# Side-chain swaps in a minibinder against a bacterial ubiquitin-like domain-containing protein

The target was a bacterial ubiquitin-like domain-containing protein: MGMLTVNIWDATGAKRQEVQMPDDAPVNRILAVLLEKMKFPQHGPDGQLLSYKFHHKNSGKQLLDDQTLSSAGVKDGDILRLQPEITAGGWRFGAECSAMPVCQTSRG

The starting binder was: QSLFEMAIRTRRLVRRFMRRSRREMRRQGIPERFIRYFMLTLYTFHQQVFGQGELISRRESRRIMRSLREFYREVVREARAQ

Structure prediction before any mutation:
């Protein structure tokens, strides 16, 4: 168990913060803490509840909720982008966008 | 130029950029899912930065607008690669 220093970006890359965190904490736990601390909104413009995922910029992959930073291959100094999602009535199941972070979900 | 005035100006620049970008992406035929992703992302950035009354320097304002323009290009590029 060790500590990683990572750069957390909002999805646009305009807001950036360096954060130190355990390399063995689950991604979903890290997300919950960071969303509150960095004041990411929980609701979209229409009042819809938002979900966020990490995009690991260095590998181009989205992190899965039950991975750890170490199991996902995250290294010191790497960049994690927090990317918002809206669950829009059934139309995104199975959609794949090889380069867009939103399209690299664990679902597939 | 106070940090407060710069924050107000930057907020206006971001709002205008969002409107112009949405209009331009629609004109180019970019699929609506990419436009919605872009607008959602800009909305969350706008709320995160301006919803808490943060002060913004001129240098930070320029960096913000450059990053948002690069994000726009990234989204369009990805949409066209489909």
């Amino acid at each position: 168990m060790g500590m990683l220093t990572v750069n957390i970006w909002d999805a646009t890359g305009a807001k950036r913060q360096e954060v130190q965190m355990p390399d063995d904490a689950p991604v979903n736990r890290i997300l919950a803490v960071l969303l509150e601390k960095m004041k990411f909104p929980q609701h979209g413009p229409d009042g819809q509840l938002l979900s966020y995922k990490f995009h690991h910029k260095n590998s181009g992959k989205q992190l899965l909720d039950d991975q750890t930073l170490s199991s996902a291959g995250v290294k010191d100094g790497d960049i994690l982008r927090l990317q918002p999602e809206i669950t829009a009535g059934g139309w995104r199941f199975g959609a794949e966008c090889s380069a867009m972070p939103v399209c690299q979900t664990s679902r597939g | 130029q106070s940090l407060f005035e710069m924050a107000i100006r930057t907020r206006r620049l971001v709002r205008r950029f969002m409107r112009r970008s949405r209009r331009e992406m629609r004109r180019q035929g970019i699929p609506e899912r990419f436009i919605r992703y872009f607008m959602l992302t800009l909305y969350t950035f706008h709320q995160q930065v301006f919803g808490q009354g943060e002060l913004i320097s001129r240098r930070e304002s320029r960096r913000i607008m450059r990053s948002l323009r690069e994000f726009y290009r990234e989204v369009v590029r990805e949409a066209r690669a489909q």

All structures and changes in binding described here were predicted by computation, and none was measured.

1. The first candidate made the binder swaps E54W and E60Q. Loop residue E54 had formed a salt bridge with target K15, while E60 had no lasting target contact. Predicted binding was reduced, so the starting binder remained the current lead. W54 lay against K15 but could not pair with its charge, a likely cost.

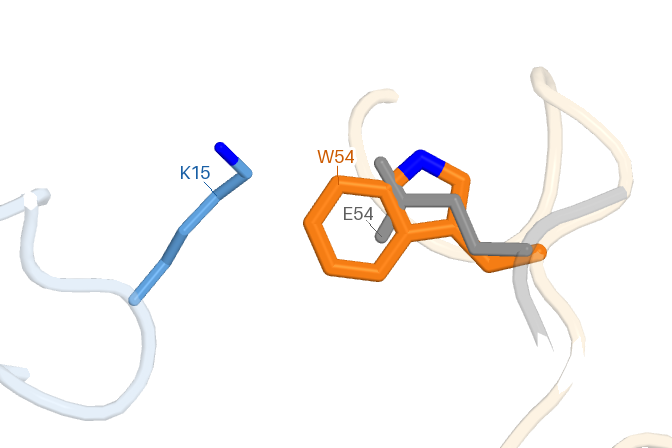
E54W beside target K15, with the old side chain gray, the new one orange and the target blue. Dashes in these pictures mark polar contacts in a single prediction; the text follows the consensus of the predictions, so the two can differ.

2. Y43W and Q52N altered a helix 2 tyrosine resting on target G44 and P45, and a loop glutamine against target K39. The pair was predicted to be neutral and was not kept. W43 additionally reached target P41 and H43, whereas N52 only grazed K39. This target loop apparently accommodated a larger ring.

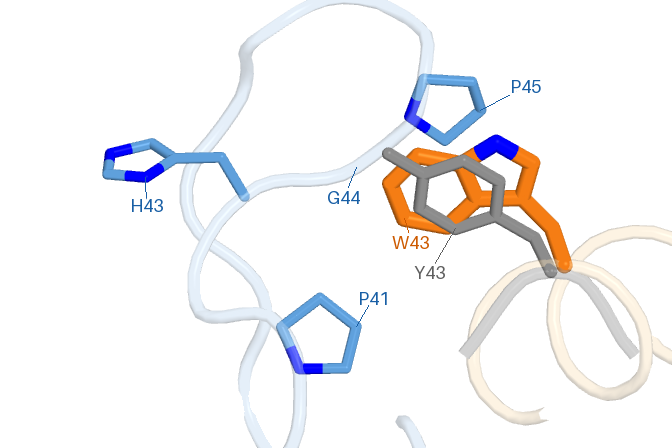
Y43W with target P41, H43, G44 and P45.

3. L40E replaced a helix 2 leucine nestled against target L50, P84, E85 and I86, and E54Q neutralized the partner of target K15. This candidate was predicted to bind worse. The binder shifted, E40 merely brushed target G44 and P45, and Q54 lost contact. Both the charge at a largely nonpolar patch and the missing salt bridge may have contributed.

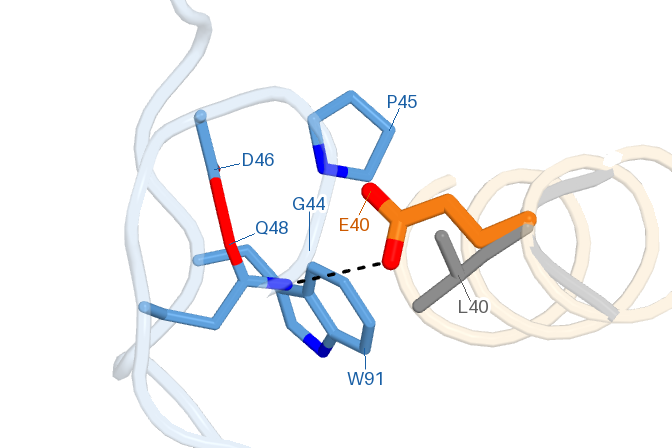
L40E near target G44, P45 and D46, with the old binder overlaid on the new pose.

4. R33E changed a residue with no persistent target contact, while L40K replaced the leucine beside target L50 and P84. The result was expected to be a far weaker binder. It could not be placed reliably on the target, so its contacts were unknown, though poor tolerance of charge at position 40 would fit candidate 3.

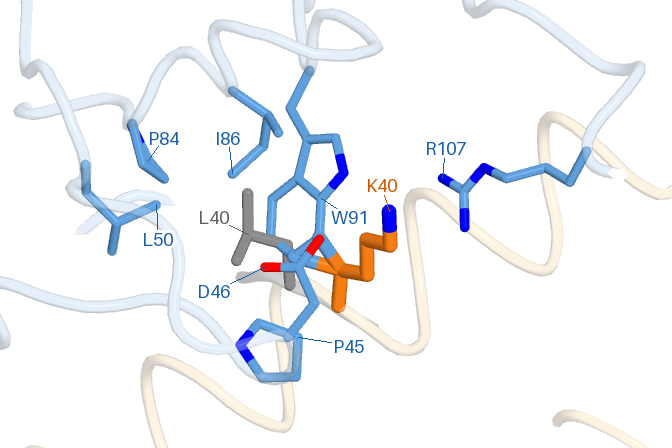
L40K with target P45, L50, P84 and I86.

5. Y43N removed the ring lying on target G44 and P45, and R63I removed a helix 3 arginine hydrogen-bonded to the backbone of target A14, near target R16. Together they were predicted to be strongly deleterious. No dependable binding geometry emerged. Losing the broad aromatic surface was a plausible cause, but the swaps were not separated.

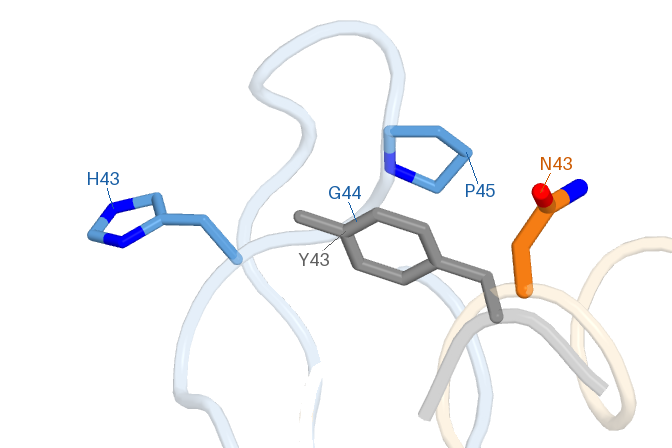
Y43N with target H43, G44 and P45.

6. Y43R replaced the same ring, alongside L68I at a helix 3 contact with target T12. This candidate underperformed badly in silico, and its placement was too uncertain to assign contacts. The loss of tyrosine, shared with candidate 5, suggested that position 43 needed an aromatic side chain.

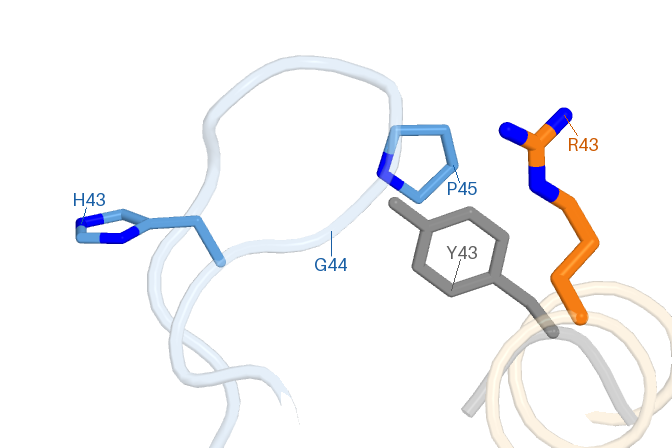
Y43R beside target H43, G44 and P45.

7. F45L and Q48S both lay in helix 2. F45 had touched target A14, while Q48 had met target F40 and hydrogen-bonded to the backbone of target M38. The candidate was predicted to bind far better and became the current lead. Both new residues kept those contacts; L45 added target D10, and S48 added hydrogen bonds to target K15, which lost its salt bridge with binder E54. Smaller side chains may have let the helix sit more snugly, although neither swap could be credited alone.

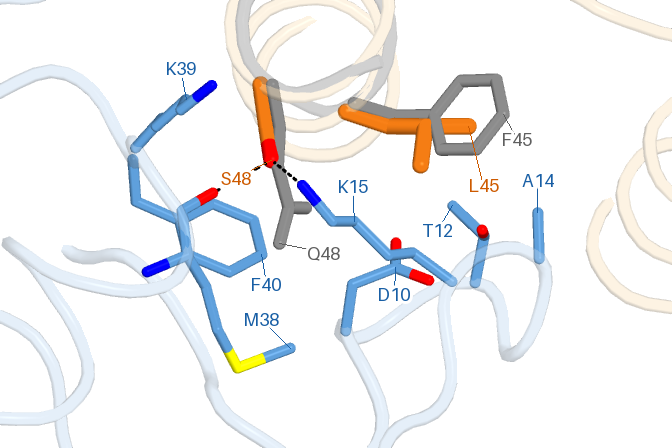
Q48S and F45L among target D10, A14, K15, M38 and F40.

8. Y37M and L42E came next. In the current lead, Y37 leaned on target W91 and V102, and L42 on target T12. Predicted binding was sharply reduced. The binder moved, leaving M37 in faint contact with target Q83 and E42 without a steady partner. Lost nonpolar packing at either position could have been responsible.

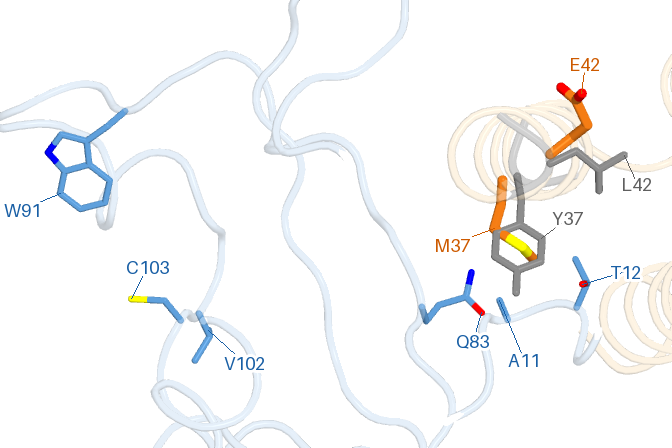
Y37M and L42E with target T12, Q83, W91 and V102.

9. R63K and S67A modified helix 3, where R63 no longer engaged the target and S67 touched target A14. Predicted binding was unchanged, and the current lead stayed. K63 remained free and A67 still met A14, suggesting that the serine hydroxyl contributed little.

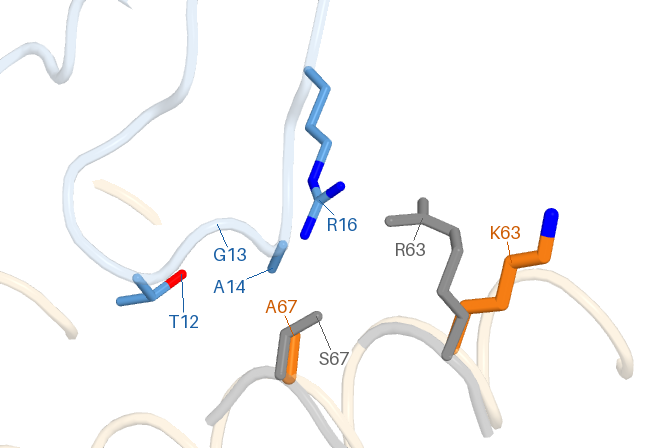
S67A and R63K near target T12, G13, A14 and R16.

10. T41S trimmed a methyl group from a residue against target A11, and Q47E charged one against target P41. The pair was predicted to be beneficial, making this candidate the current lead. S41 only skimmed target A11, T12 and P84, E47 stayed on target P41, and binder Y43 now reached that proline too. These contacts did not clearly explain the gain.

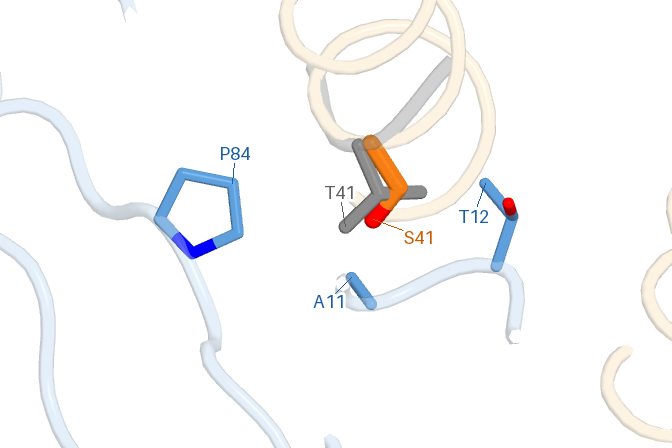
T41S with target A11, T12 and P84.

11. T44I and L45F enlarged neighboring residues. T44 had contacted target P41, Y52 and P84, and L45 target D10, T12 and A14. The candidate was predicted to bind about as well as the current lead and was set aside. I44 added target F40 and L50, F45 lay against target A14 and K15, and binder S48 lost hydrogen bonds to target K15 and M38. Extra packing may have offset the lost polar contacts.

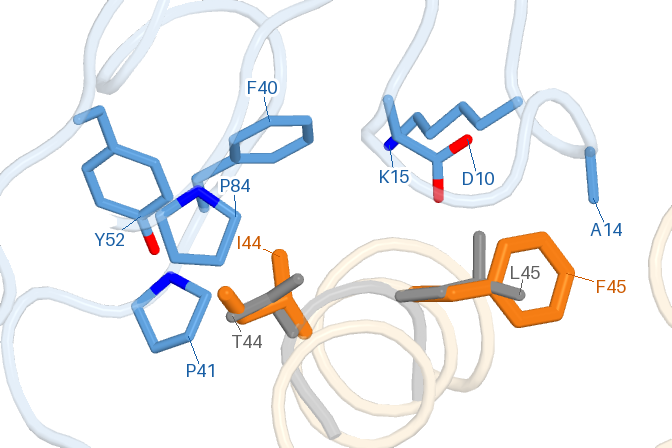
T44I and L45F among target A14, K15, F40, P41, Y52 and P84.

12. Y43F was paired with E78K. Y43 had covered target P41, G44 and P45 and hydrogen-bonded to the backbone of target H43, while E78 had touched target M100. The swaps were predicted to be neutral and were not retained. Both residues kept their packing, but F43 lacked the hydrogen bond, implying that the ring mattered more than its hydroxyl.

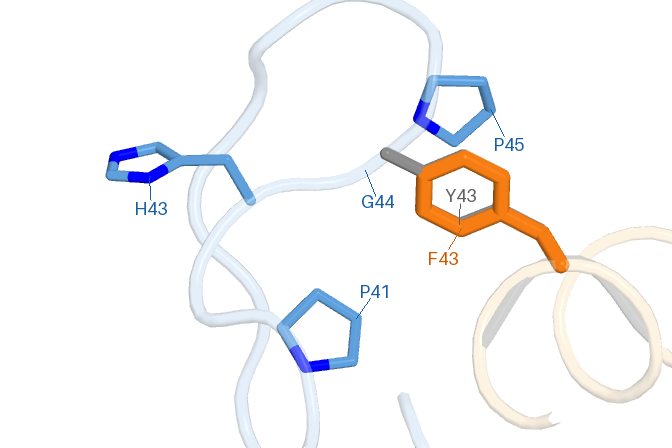
Y43F against target P41, H43, G44 and P45.

13. L40K and Y43R put positive charges in place of the leucine on target L50, P84 and E85 and the tyrosine on the target's P41–P45 loop. This candidate was predicted to bind much worse. K40 still reached L50 and P84, but R43 made no lasting contact, and binder T44 lost P84. Flexible, charged chains seemed poor substitutes on these largely nonpolar surfaces.

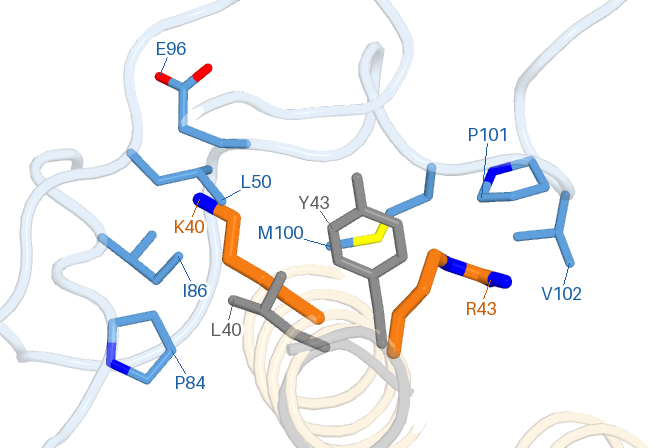
L40K and Y43R with target L50, P84 and I86.

14. Y43W and T44M added bulk where Y43 met that same loop and T44 met target P41, Y52 and P84. The candidate underperformed the current lead in silico. W43 stayed on the loop and M44 spread to target D10, A11 and F40, while binder L40 lost target E85 and binder L45 lost target T12. Since candidate 2 had tolerated tryptophan, crowding by the long methionine was the likelier cause.

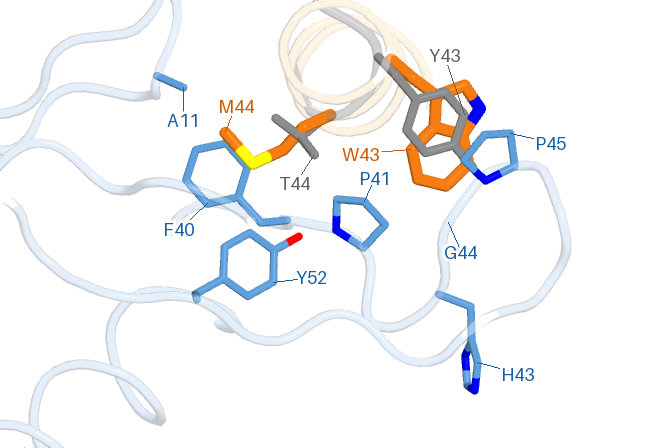
T44M and Y43W among target A11, F40, P41, H43, P45 and Y52.

15. Y37R was combined with E47Y. Y37 had hydrogen-bonded to target Q83 and rested on target M100 and P101, while E47 had touched target P41. Predicted binding was essentially unchanged, so neither swap was kept. In a shifted pose, R37 disengaged and Y47 met target F40 and P41. Either Y37 was dispensable or the new ring compensated for it.

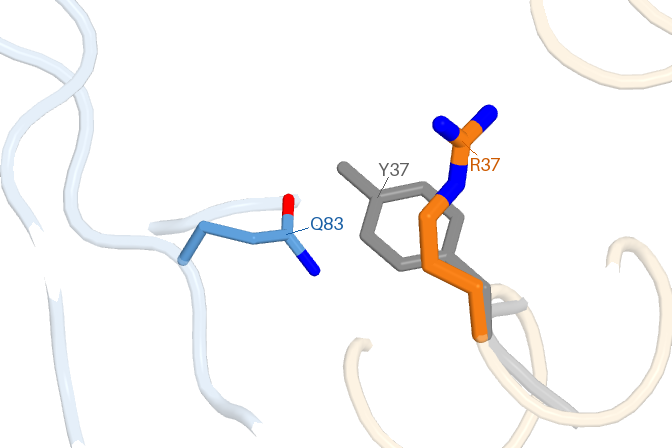
Y37R near target Q83, with the old binder superimposed on the new pose.

16. L45S replaced the leucine against target D10, T12 and A14, and S48Q replaced the serine contacting target K15, M38 and F40. This candidate was expected to be a weaker binder. S45 hydrogen-bonded to D10 and T12 but left A14, and Q48 kept M38 and F40 but lost the bond to K15. The new hydrogen bonds apparently did not repay those losses.

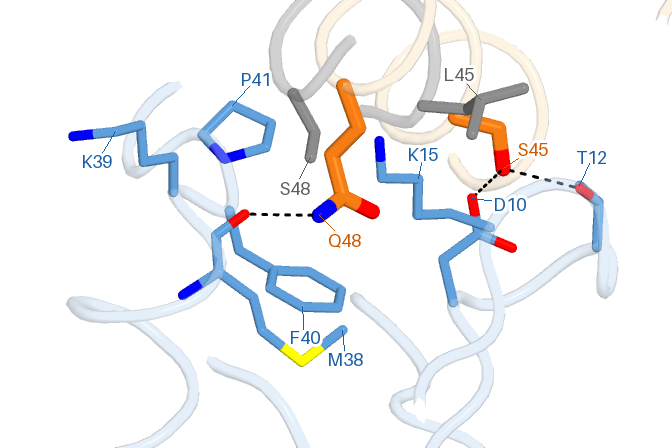
S48Q and L45S with target D10, T12, K15, M38 and F40.

The best design overall was candidate 10, which carried T41S, F45L, Q47E and Q48S and was predicted to bind far better than the start, with a confidently modelled interface: QSLFEMAIRTRRLVRRFMRRSRREMRRQGIPERFIRYFMLSLYTLHESVFGQGELISRRESRRIMRSLREFYREVVREARAQ

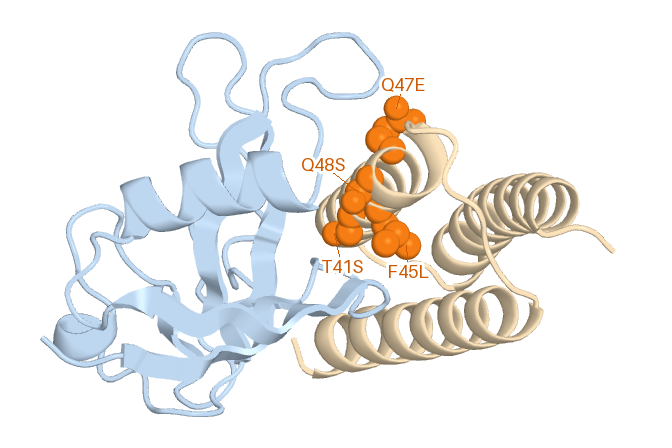
The final complex, with the target pale blue, the binder pale orange and side chains differing from the start as orange spheres.

The predictions favored an interface carried by binder helix 2. Position 40 suited a nonpolar leucine against target L50 and P84, and position 43 an aromatic ring on the target's P41–P45 loop. Position 44 accepted compact, branched threonine or isoleucine. Leucine at 45, beside target D10, T12 and A14, together with a small hydrogen-bonding serine at 48, beside target K15 and M38, gave the largest predicted gain; serine at 41 with glutamate at 47 added more. In support, binder S67, L68 and F71 covered the target's A11–A14 loop, while binder E54 and E74 formed salt bridges with target K39 and R81, respectively.

The predictions disfavored candidates with charge at binder position 40 or 42, no ring at 43, methionine at 44, serine at 45 with glutamine at 48, or no glutamate at 54. Because the swaps came in pairs, these preferences remained inferences, best supported at positions 40 and 43, where several candidates agreed.